Client: My target is an ASCH domain-containing protein from the bacterium Rhodococcus, possibly just one domain of it. Target sequence: MIIEVTEKIVRVRESDDLKRLHAEFSAVPPSAVAANVLVTSGLASAVEGDHILVSASALRELAGQSATTQDWSDSYQKMIDYAAGKGWYNPAADTIRVHIEVATTHHSE
My binder is a nanobody of 112 residues. Starting sequence: EVQLVESGGGLVQAGGSLRLSCVASGIFLENKLLAWYRQPPGNERDWVATILRLIISDADSVKGRFTVSRDNAKNTLYLQMNSLEPEDTATYYCWDRESKIWGQGTLVTVSS

Here is the predicted structure of the unmutated complex.
């Protein structure tokens, strides 16, 4: 699953790939405008250095609408449990620490 | 009474474009989770795209070809479809998560 952030919108891609979760920005570090778009969207509460703090409930609600499998919800919960085991999930805030990468065109370059 | 009414479907050649509209009455679409689905002939209804405020998501099968948008002033959801393929032939439905209301659908036929 990929959270793609621009200076105008947030796009969630690959919602059925629950084995990966990262954020993509057009530049690293993210621009103040792109960070504000992400926070204003309600999908994340903060941009912190090389990661974002994603609301687990907001991401589940959005990405669950795109689900093509009957067991998507169980697989999403397994992703949260895995993140919790790694220390990436904060149960008090209901947030997942998600790594930031530079957005690329997925051409063979 | 809540209603969603799709329009803009029709017959188009492969490589062509269409813009679908979904006009809502009885609810305001602003800040709602809204989606486009499609049902190919003889198949199940498949998810196409979702919009929630500034967040969009779309199916891999339509990646880069379809754009979902919303005009709050017109209370209308749009689907811009470009580079259409025969496999895109389906009845297209809009859907509102909160009310769980479907539109009646608009038929898109893409000829080779």
């Amino acid at each position: 699953m990929i959270i793609e952030v621009t200076e105008k919108i947030v796009r969630v891609r690959e919602s059925d790939d629950l084995k990966r979760l990262h954020a993509e920005f057009s530049a690293v570090p993210p621009s103040a405008v792109a960070a504000n778009v992400l926070v204003t969207s309600g999908l994340a509460s903060a941009v912190e250095g090389d990661h974002i703090l994603v609301s687990a409930s907001a991401l589940r609600e959005l990405a669950g609408q795109s689900a093509t499998t009957q067991d998507w919800s169980d697989s999403y919960q397994k992703m949260i449990d895995y993140a919790a085991g790694k220390g990436w999930y904060n149960p008090a805030a209901d947030t997942i620490r998600v790594h930031i990468e530079v957005a690329t065109t997925h051409h063979s370059e | 009474e809540v209603q969603l009414v799709e329009s803009g479907g029709g017959l188009v050649q492969a490589g062509g474009s269409l813009r679908l509209s979904c006009v809502a009455s009885g609810i305001f679409l602003e800040n709602k989770l809204l989606a486009w689905y499609r049902q190919p002939p003889g198949n199940e209804r498949d998810w196409v795209a979702t919009i929630l405020r500034l967040i969009i998501s779309d199916a891999d099968s339509v990646k880069g070809r379809f754009t979902v948008s919303r005009d709050n002033a017109k209370n209308t959801l749009y689907l811009q479809m470009n580079s259409l393929e025969p496999e895109d032939t389906a009845t297209y439905y809009c859907w509102d998560r909160e009310s769980k209301i479907w539109g009646q659908g608009t038929l898109v036929t893409v000829s080779s």
I number both chains sequentially as shown. Where does the binder sit?

Consultant: On a patch built from three parts of the target: strand residues Val10 to Arg13, helix residues including Thr40, Ser41, Glu61, Leu62 and Gln65, and loop residues Lys8, Ile9 and Leu43. The binder's CDR2 does most of the work. Its Leu54 and Ile56 make backbone hydrogen bonds to the target's strand, Ile55 sits among greasy side chains, and Asp58 forms a salt bridge with the target's Arg11. In CDR3, Arg97 pairs with the target's Glu61. Everything here, shapes and shifts in binding alike, is computed and not measured, so whether any version really binds is unknown.

Client: True or false: compared with the parent sequence, T50V + L54M + I55F changes binding very little.

Consultant: False; binding is predicted to deteriorate sharply, so the parent sequence stays. All three positions are in CDR2. In the parent, Thr50 only grazes the target's Leu62 and Gln65, Leu54 rests against Thr40, and Ile55 touches Val10, Ser41, Leu43 and Leu62. With the mutations, the model finds no dependable placement, so there are no new contacts to read. Phe is bulkier than Ile and may not fit among those residues, but the three changes can't be separated.

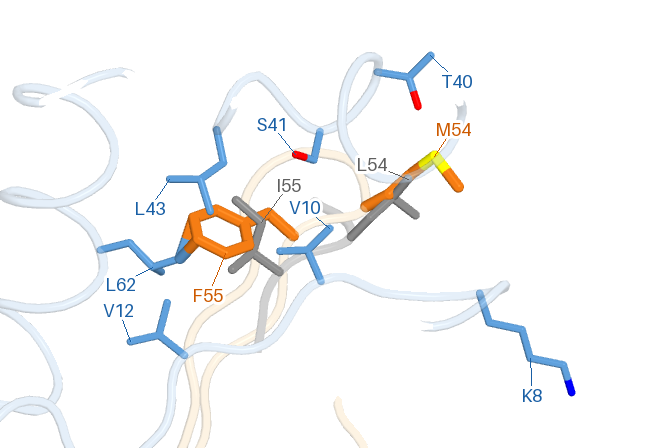
Close-up of I55F and L54M, with the old side chains in gray, the new ones in orange and target residues such as Val10, Thr40, Leu43 and Leu62 in blue. These views use one predicted model apiece and draw its polar contacts as dashes; the text follows the consensus of the predictions, so the two can differ.

Client: Suppose L33Q + I56W + R97F were present. Would this be a poorer binder?

Consultant: Yes, a much poorer one by prediction, and the parent is unchanged. Leu33, in CDR1, lies against the target's Glu61 and Gln65. Ile56, in CDR2, touches Ile9 and Arg11 while its backbone bonds to Val10 and Val12. Arg97 holds Glu61 by charge. The modelled complex loses its definition with this trio. One likely factor is that Phe97 has no charge to offer Glu61, though the other two mutations may matter as much.

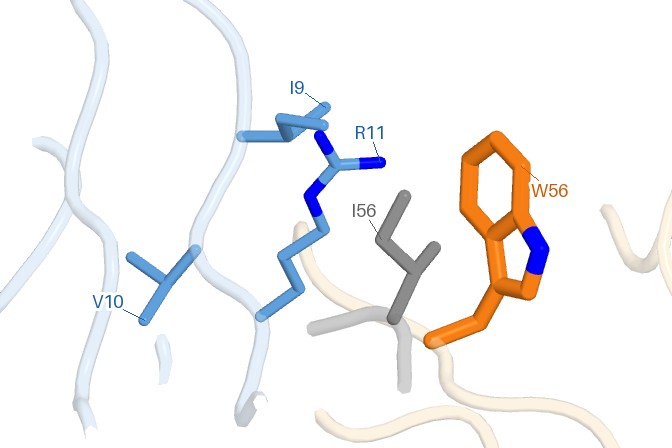
Close-up of I56W beside the target's Ile9, Val10 and Arg11.

Client: Does R53L + S57N + R97K favour binding or disfavour it?

Consultant: It disfavours it, strongly, according to the prediction; the parent stands. In CDR2, the side chain of Arg53 hydrogen-bonds to the backbone of the target's Thr40, and that of Ser57 does the same with Val12, which it also touches. Lys97 would keep the positive charge facing Glu61. The variant gives no trustworthy interface to compare. Asn is larger than Ser, which may be awkward against Val12, but that is only a guess within a group of three.

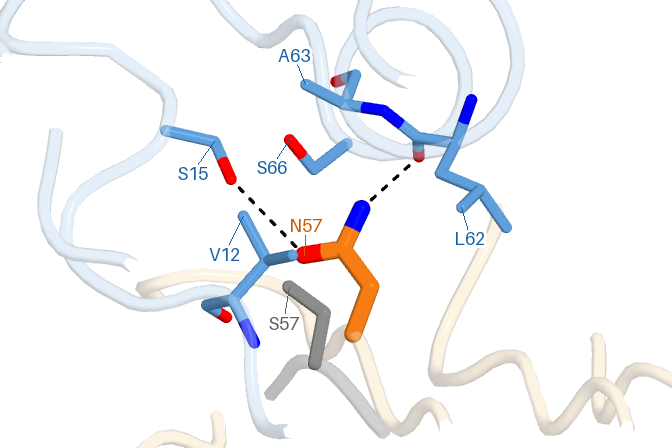
Close-up of S57N near the target's Val12, Leu62 and Ser66.

Client: Should T50I + L54Q + I56K be avoided?

Consultant: Yes, predicted binding drops a long way, and nothing is carried forward. These are CDR2 positions again: Thr50 at the edge of Leu62 and Gln65, Leu54 against Thr40, and Ile56 against Ile9 and Arg11. The model can't place the variant reliably. Lys56 would bring a positive charge close to the target's positive Arg11, a plausible source of repulsion, though Gln54 and Ile50 arrive with it.

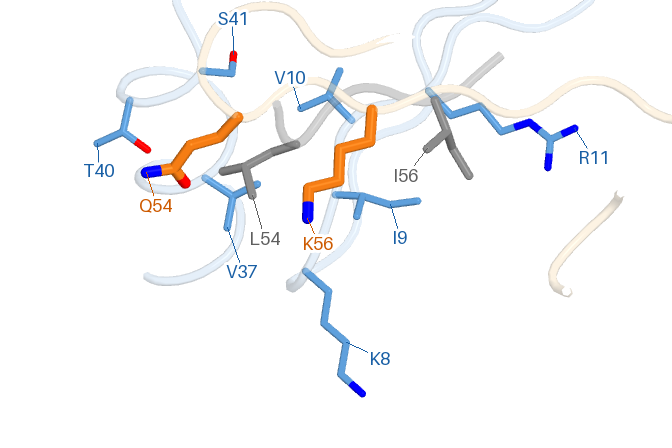
Close-up of L54Q and I56K, with the target's Ile9, Arg11, Val37 and Thr40.

Client: True or false: I55N + S57Y + R97K changes binding very little.

Consultant: False; a large loss is predicted, and the parent sequence remains. Ile55 fills a mostly greasy spot formed by the target's Val10, Leu43 and Leu62, with Ser41 nearby. Ser57 bonds to the backbone of Val12, and Arg97 pairs with Glu61. No firm arrangement survives in the model. Asn is polar and probably suits that greasy spot badly, while the much larger Tyr57 could also contribute.

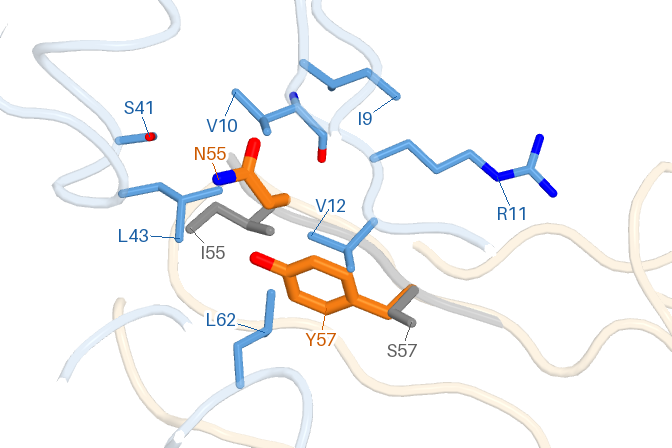
Close-up of S57Y and I55N, laid onto the earlier design's pose, with the target's Val10, Val12, Leu43 and Leu62.

Client: Suppose L54I + I55H + R97K were present. Would the binder be poorer?

Consultant: Yes, far poorer as modelled, so the parent is kept. Leu54 lies against the target's Thr40 and its backbone bonds to Val10; Ile55 is the neighbour buried among Val10, Leu43 and Leu62. The new contacts can't be read with any confidence. His is more polar than Ile, which may cost it the greasy contacts at 55. The share owed to Ile54 or Lys97 is unknown.

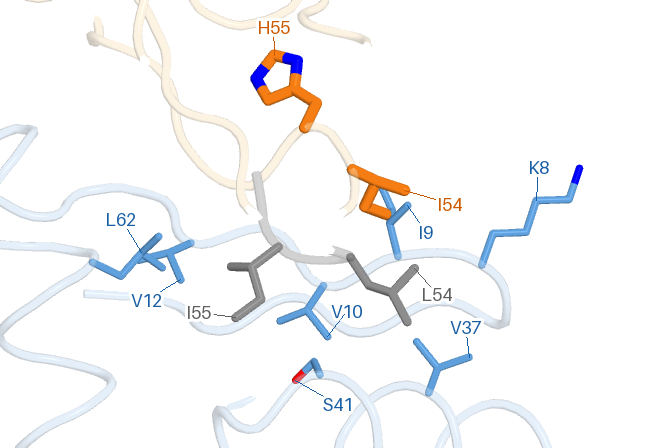
Close-up of I55H and L54I, laid onto the earlier design's pose, with the target's Val10, Val37, Ser41 and Leu62.

Client: Does L54I + I55L + D58W favour binding or disfavour it?

Consultant: It disfavours it, with another large predicted fall; the parent is still the starting one. Two of these mutations merely exchange greasy side chains of equal size at 54 and 55. The third replaces Asp58, whose negative charge pairs with the target's Arg11. The predicted complex is too uncertain to show what replaces these contacts. Trp can't form that salt bridge, which is a reasonable suspect, but the group doesn't isolate it.

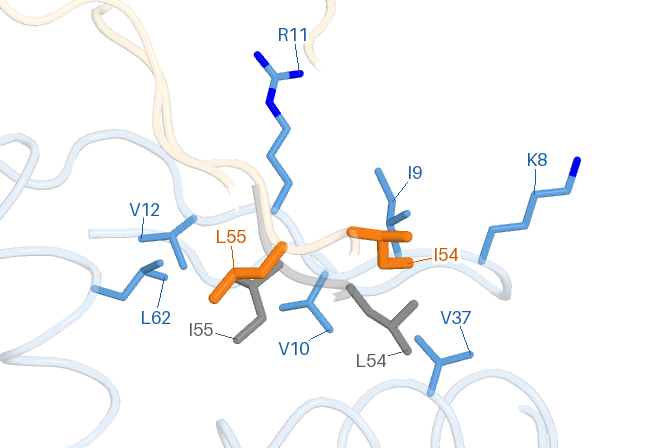
Close-up of L54I and I55L, laid onto the earlier design's pose, with the target's Val10, Val12, Val37 and Leu62.

Client: Should I56V + D58E + R97K be avoided?

Consultant: No, it is predicted to improve binding, and all three mutations become part of the parent sequence. Val56 keeps every contact Ile56 had: Ile9, Arg11 and the backbone bonds to Val10 and Val12. Glu58 keeps the salt bridge with Arg11. Lys97 keeps the one with Glu61 but gives up some close contact there. Elsewhere, the binder's Arg53 gains a hydrogen bond to the backbone of Ser41, and Tyr37 in the framework loses its bond to the backbone of Gln65. The new side chains preserve the old chemistry, but the contacts don't show which one brings the gain.

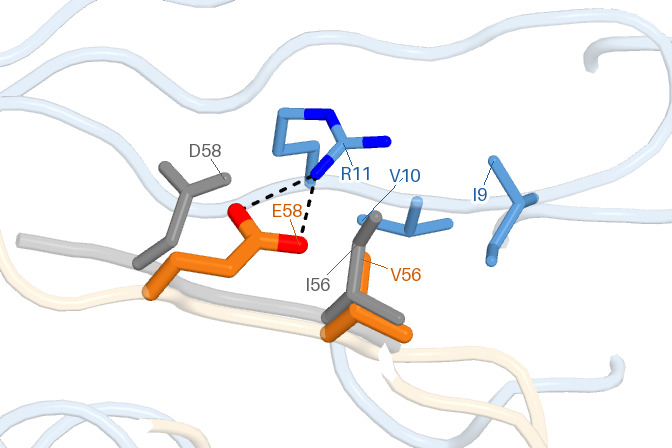
Close-up of I56V and D58E beside the target's Ile9, Val10 and Arg11.

Client: True or false: L52K changes binding very little.

Consultant: False; binding is predicted to improve, and Lys52 joins the parent. This CDR2 residue starts as a Leu that only brushes the target's Glu61 and Leu62. Lys52 instead makes a salt bridge with Glu61. Opposite charges probably account for the gain, and since this is the only mutation, the credit is its own.

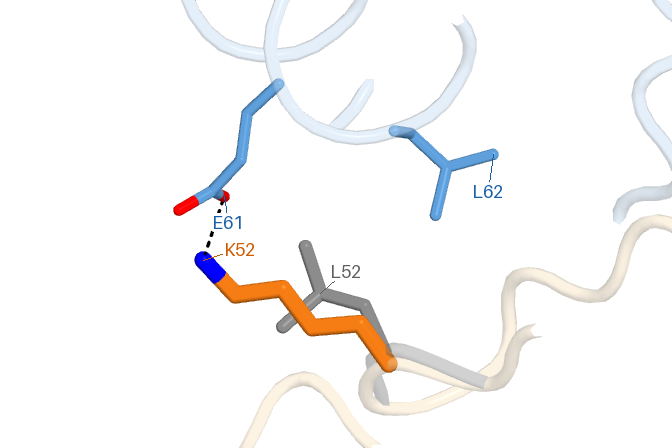
Close-up of L52K near the target's Glu61 and Leu62.

Client: Suppose V56R were present. Would the binder be poorer?

Consultant: Yes, much poorer by prediction, so Val56 stays. Here the interface can still be read. Arg56 keeps its backbone bonds to Val10 and Val12 and its contact with Ile9, but loses the one with Arg11. Around it, Ile55 lets go of Val10 and Lys97 loses its salt bridge with Glu61, while Lys52 gains contact with Leu62. Two positive side chains, the binder's Arg56 and the target's Arg11, likely repel each other.

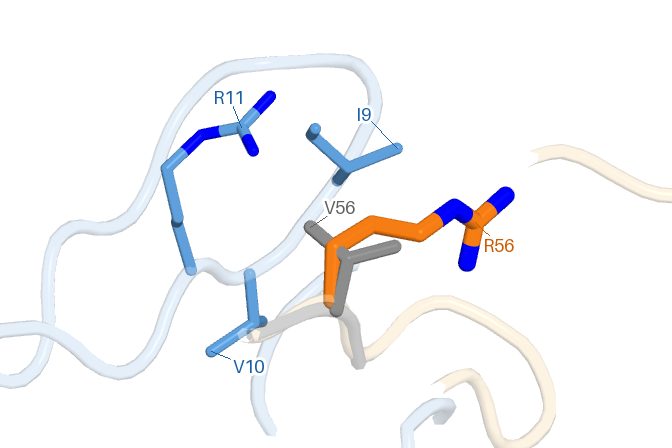
Close-up of V56R beside the target's Ile9, Val10 and Arg11.

Client: Does R53A favour binding or disfavour it?

Consultant: Neither, it seems; the prediction is about level, and Arg53 is retained. In the current parent, this CDR2 side chain has only light contact with the target's Thr40, Ser41 and Gly42. Ala53 keeps a faint touch on Ser41. With so little contact at stake, a small side chain probably gives up little.

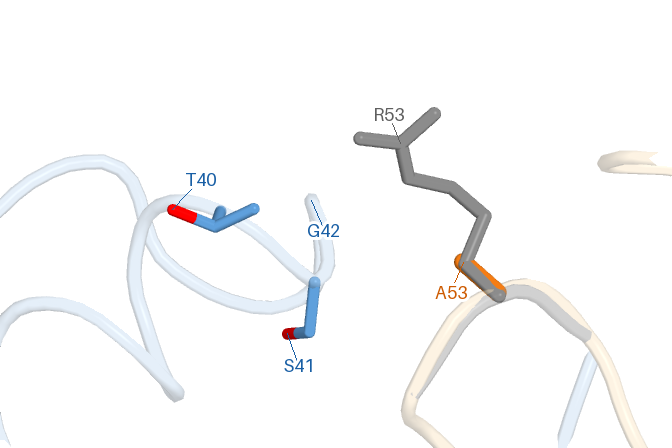
Close-up of R53A near the target's Thr40, Ser41 and Gly42.

Client: Should F28T + K32N + I55V be avoided?

Consultant: No, binding is predicted to rise, and all three mutations enter the parent sequence. Positions 28 and 32, in CDR1, have no lasting contact with the target before or after. Val55 holds on to Val10, Leu43 and Leu62 and gives up only Ser41. Val is a little smaller than Ile but just as greasy, so it plausibly still suits the spot. The contacts don't explain why the trio does better.

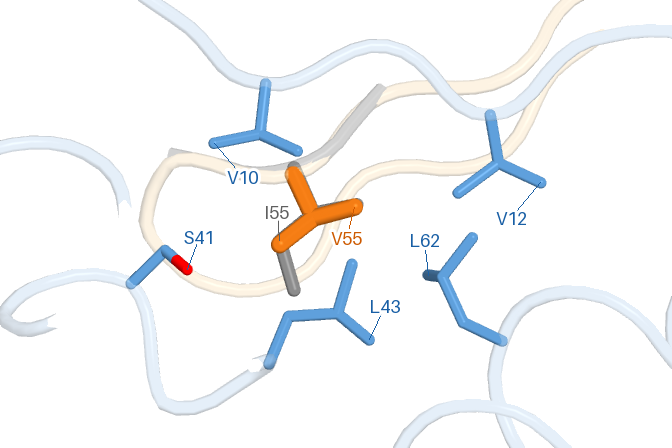
Close-up of I55V among the target's Val10, Ser41, Leu43 and Leu62.

Client: True or false: V56W + S57F + E58L changes binding very little.

Consultant: False; binding is predicted to deteriorate badly, and the parent keeps its own residues. Val56 touches Ile9 and Arg11, Ser57 bonds to the backbone of Val12, and Glu58 pairs with Arg11. The variant has no reliable modelled interface. Leu58 has no charge to offer Arg11, one probable loss, alongside two bulky aromatic side chains whose effects can't be split out.

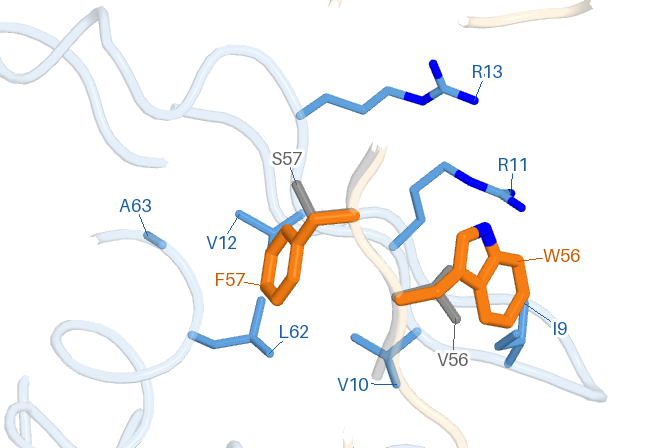
Close-up of V56W and S57F, laid onto the earlier design's pose, with the target's Ile9, Arg11, Val12 and Arg13.

Client: Suppose T50S + V55I + W95N were present. Would the binder be poorer?

Consultant: Yes, a poorer one is predicted, though it isn't a collapse; the parent is unchanged. Ser50 keeps Gln65 but loses Leu62, which Thr50 also touches. Ile55 regains Ser41. In CDR3, Trp95 had only a slight contact with Gln65, and Asn95 has none that lasts. Lys97 also loses both its close contact and its salt bridge with Glu61. That lost charge pairing may explain much of the drop, but not which mutation causes it.

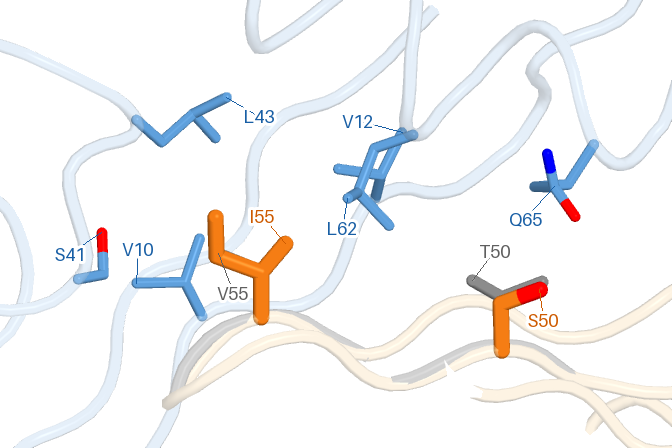
Close-up of V55I and T50S, with the target's Val10, Ser41, Leu62 and Gln65.

Client: Does K52R + V55I + E98K favour binding or disfavour it?

Consultant: It disfavours it, by a clear predicted margin, so the parent holds. Arg52 still makes the salt bridge with Glu61, as its matching charge would suggest. Ile55 adds Ser41 to the contacts Val55 has. Position 98, in CDR3, has no stable contact with the target either way. Nothing in these contacts accounts for the loss.

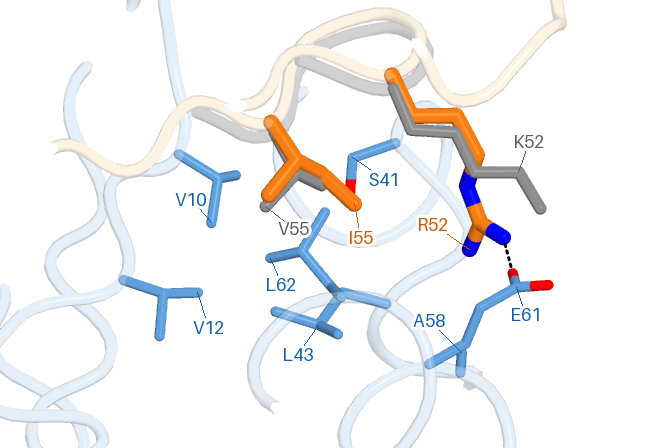
Close-up of V55I and K52R, with the target's Val10, Ser41, Glu61 and Leu62.

Client: Should L33P + L54F + V55I be avoided?

Consultant: Yes, predicted binding falls steeply, and the parent is retained. In the parent, Leu33 now reaches the target's Glu61, Leu62 and Gln65, while Leu54 lies against Val37, Thr40 and Ser41 and bonds through its backbone to Val10. The variant leaves the model without a settled interface. Phe54 is larger than Leu and may not fit beside those helix residues, but Pro33 is an equally open suspect.

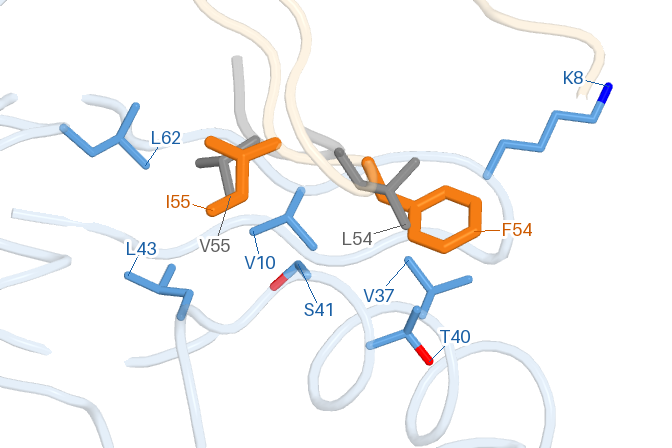
Close-up of L54F and V55I, with the target's Val10, Val37, Thr40 and Leu43.

Client: True or false: T50Y + V55Q + E98K changes binding very little.

Consultant: False; binding is predicted to worsen greatly, and none of it is adopted. Thr50 touches Leu62 and Gln65, and Val55 sits with Val10, Leu43 and Leu62. The model offers no believable replacement for those contacts. Gln55 would put a polar side chain among greasy ones, a likely mismatch, though Tyr50 is also far bulkier than Thr.

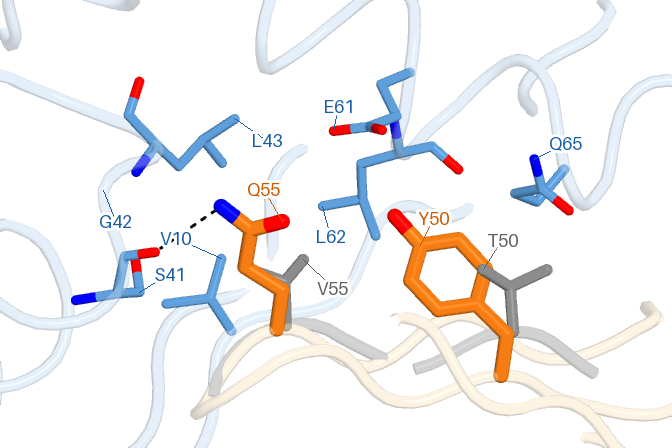
Close-up of V55Q and T50Y, with the target's Val10, Leu43, Leu62 and Gln65.

Client: Suppose L33I + L54I + V56S were present. Would the binder be poorer?

Consultant: Yes, much poorer according to the prediction, and the parent stays as it is. Leu33 and Leu54 both make greasy contacts with the target's helices, and Val56 covers Ile9 and Arg11. The predicted arrangement can't be relied on once all three change. Ser56 is smaller and more polar than Val, so it probably covers Ile9 less well; the two Ile mutations remain untested alone.

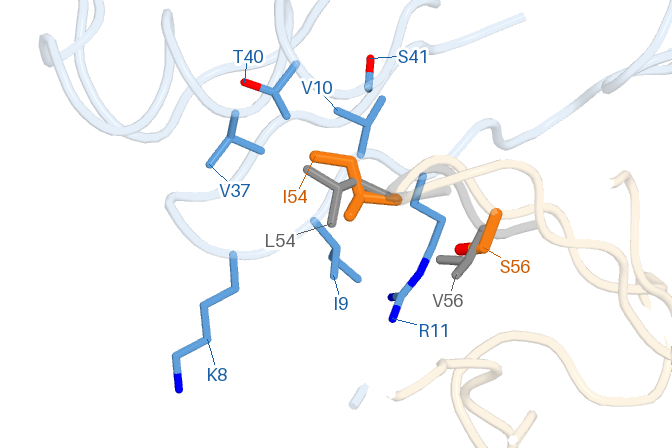
Close-up of L54I and V56S, with the target's Ile9, Arg11, Val37 and Thr40.

Client: Which sequence is the overall best, then?

Consultant: The parent as it now stands, with F28T, K32N, L52K, I55V, I56V, D58E and R97K. It is predicted to bind far better than the starting sequence. Final sequence: EVQLVESGGGLVQAGGSLRLSCVASGITLENNLLAWYRQPPGNERDWVATIKRLVVSEADSVKGRFTVSRDNAKNTLYLQMNSLEPEDTATYYCWDKESKIWGQGTLVTVSS

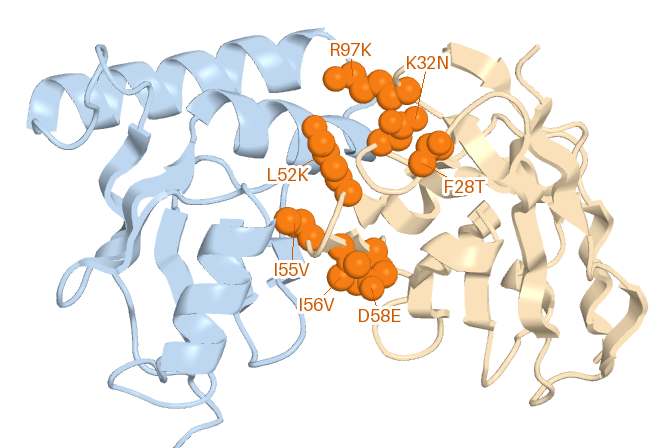
The whole final complex, with the target in pale blue, the binder in pale orange and the side chains that differ from the start as orange spheres.

Client: What does this target want from a binder?

Consultant: The predictions favour a CDR2 that lies along the target's Val10 to Val12 and fits its side chains closely. Position 56 wants a medium-sized greasy residue, Val or Ile. Arg there is harmful on its own, and Trp, Lys and Ser appear only in groups that fail. Position 55 also wants Val or Ile, among Val10, Leu43 and Leu62; Phe, Leu, Asn, His and Gln all sit in failing groups. Which of Val and Ile is better there stays open, because they are never compared alone.

Keep Leu at 54 and 33, and the small Ser at 57, since every group that replaces them does much worse. Thr at 50 is also the safer choice, again on grouped evidence.

Charge matters at both ends. Position 58 wants an acid, Asp or Glu, to meet the target's Arg11. Glu61 wants a positive partner: Lys52 is the clearest single gain, and Lys97 serves in the final design, although it also appears in failing groups. Arg at 52 keeps the salt bridge, but its group loses ground. Avoid adding positive charge beside Arg11. The binder's framework Lys63 already lies near the target's Arg13, a like-charge pairing that remains untested.

Position 53 is forgiving, at least towards Ala. Above all, a familiar contact is no guarantee: some variants keep or even add contacts and are still predicted to bind less well.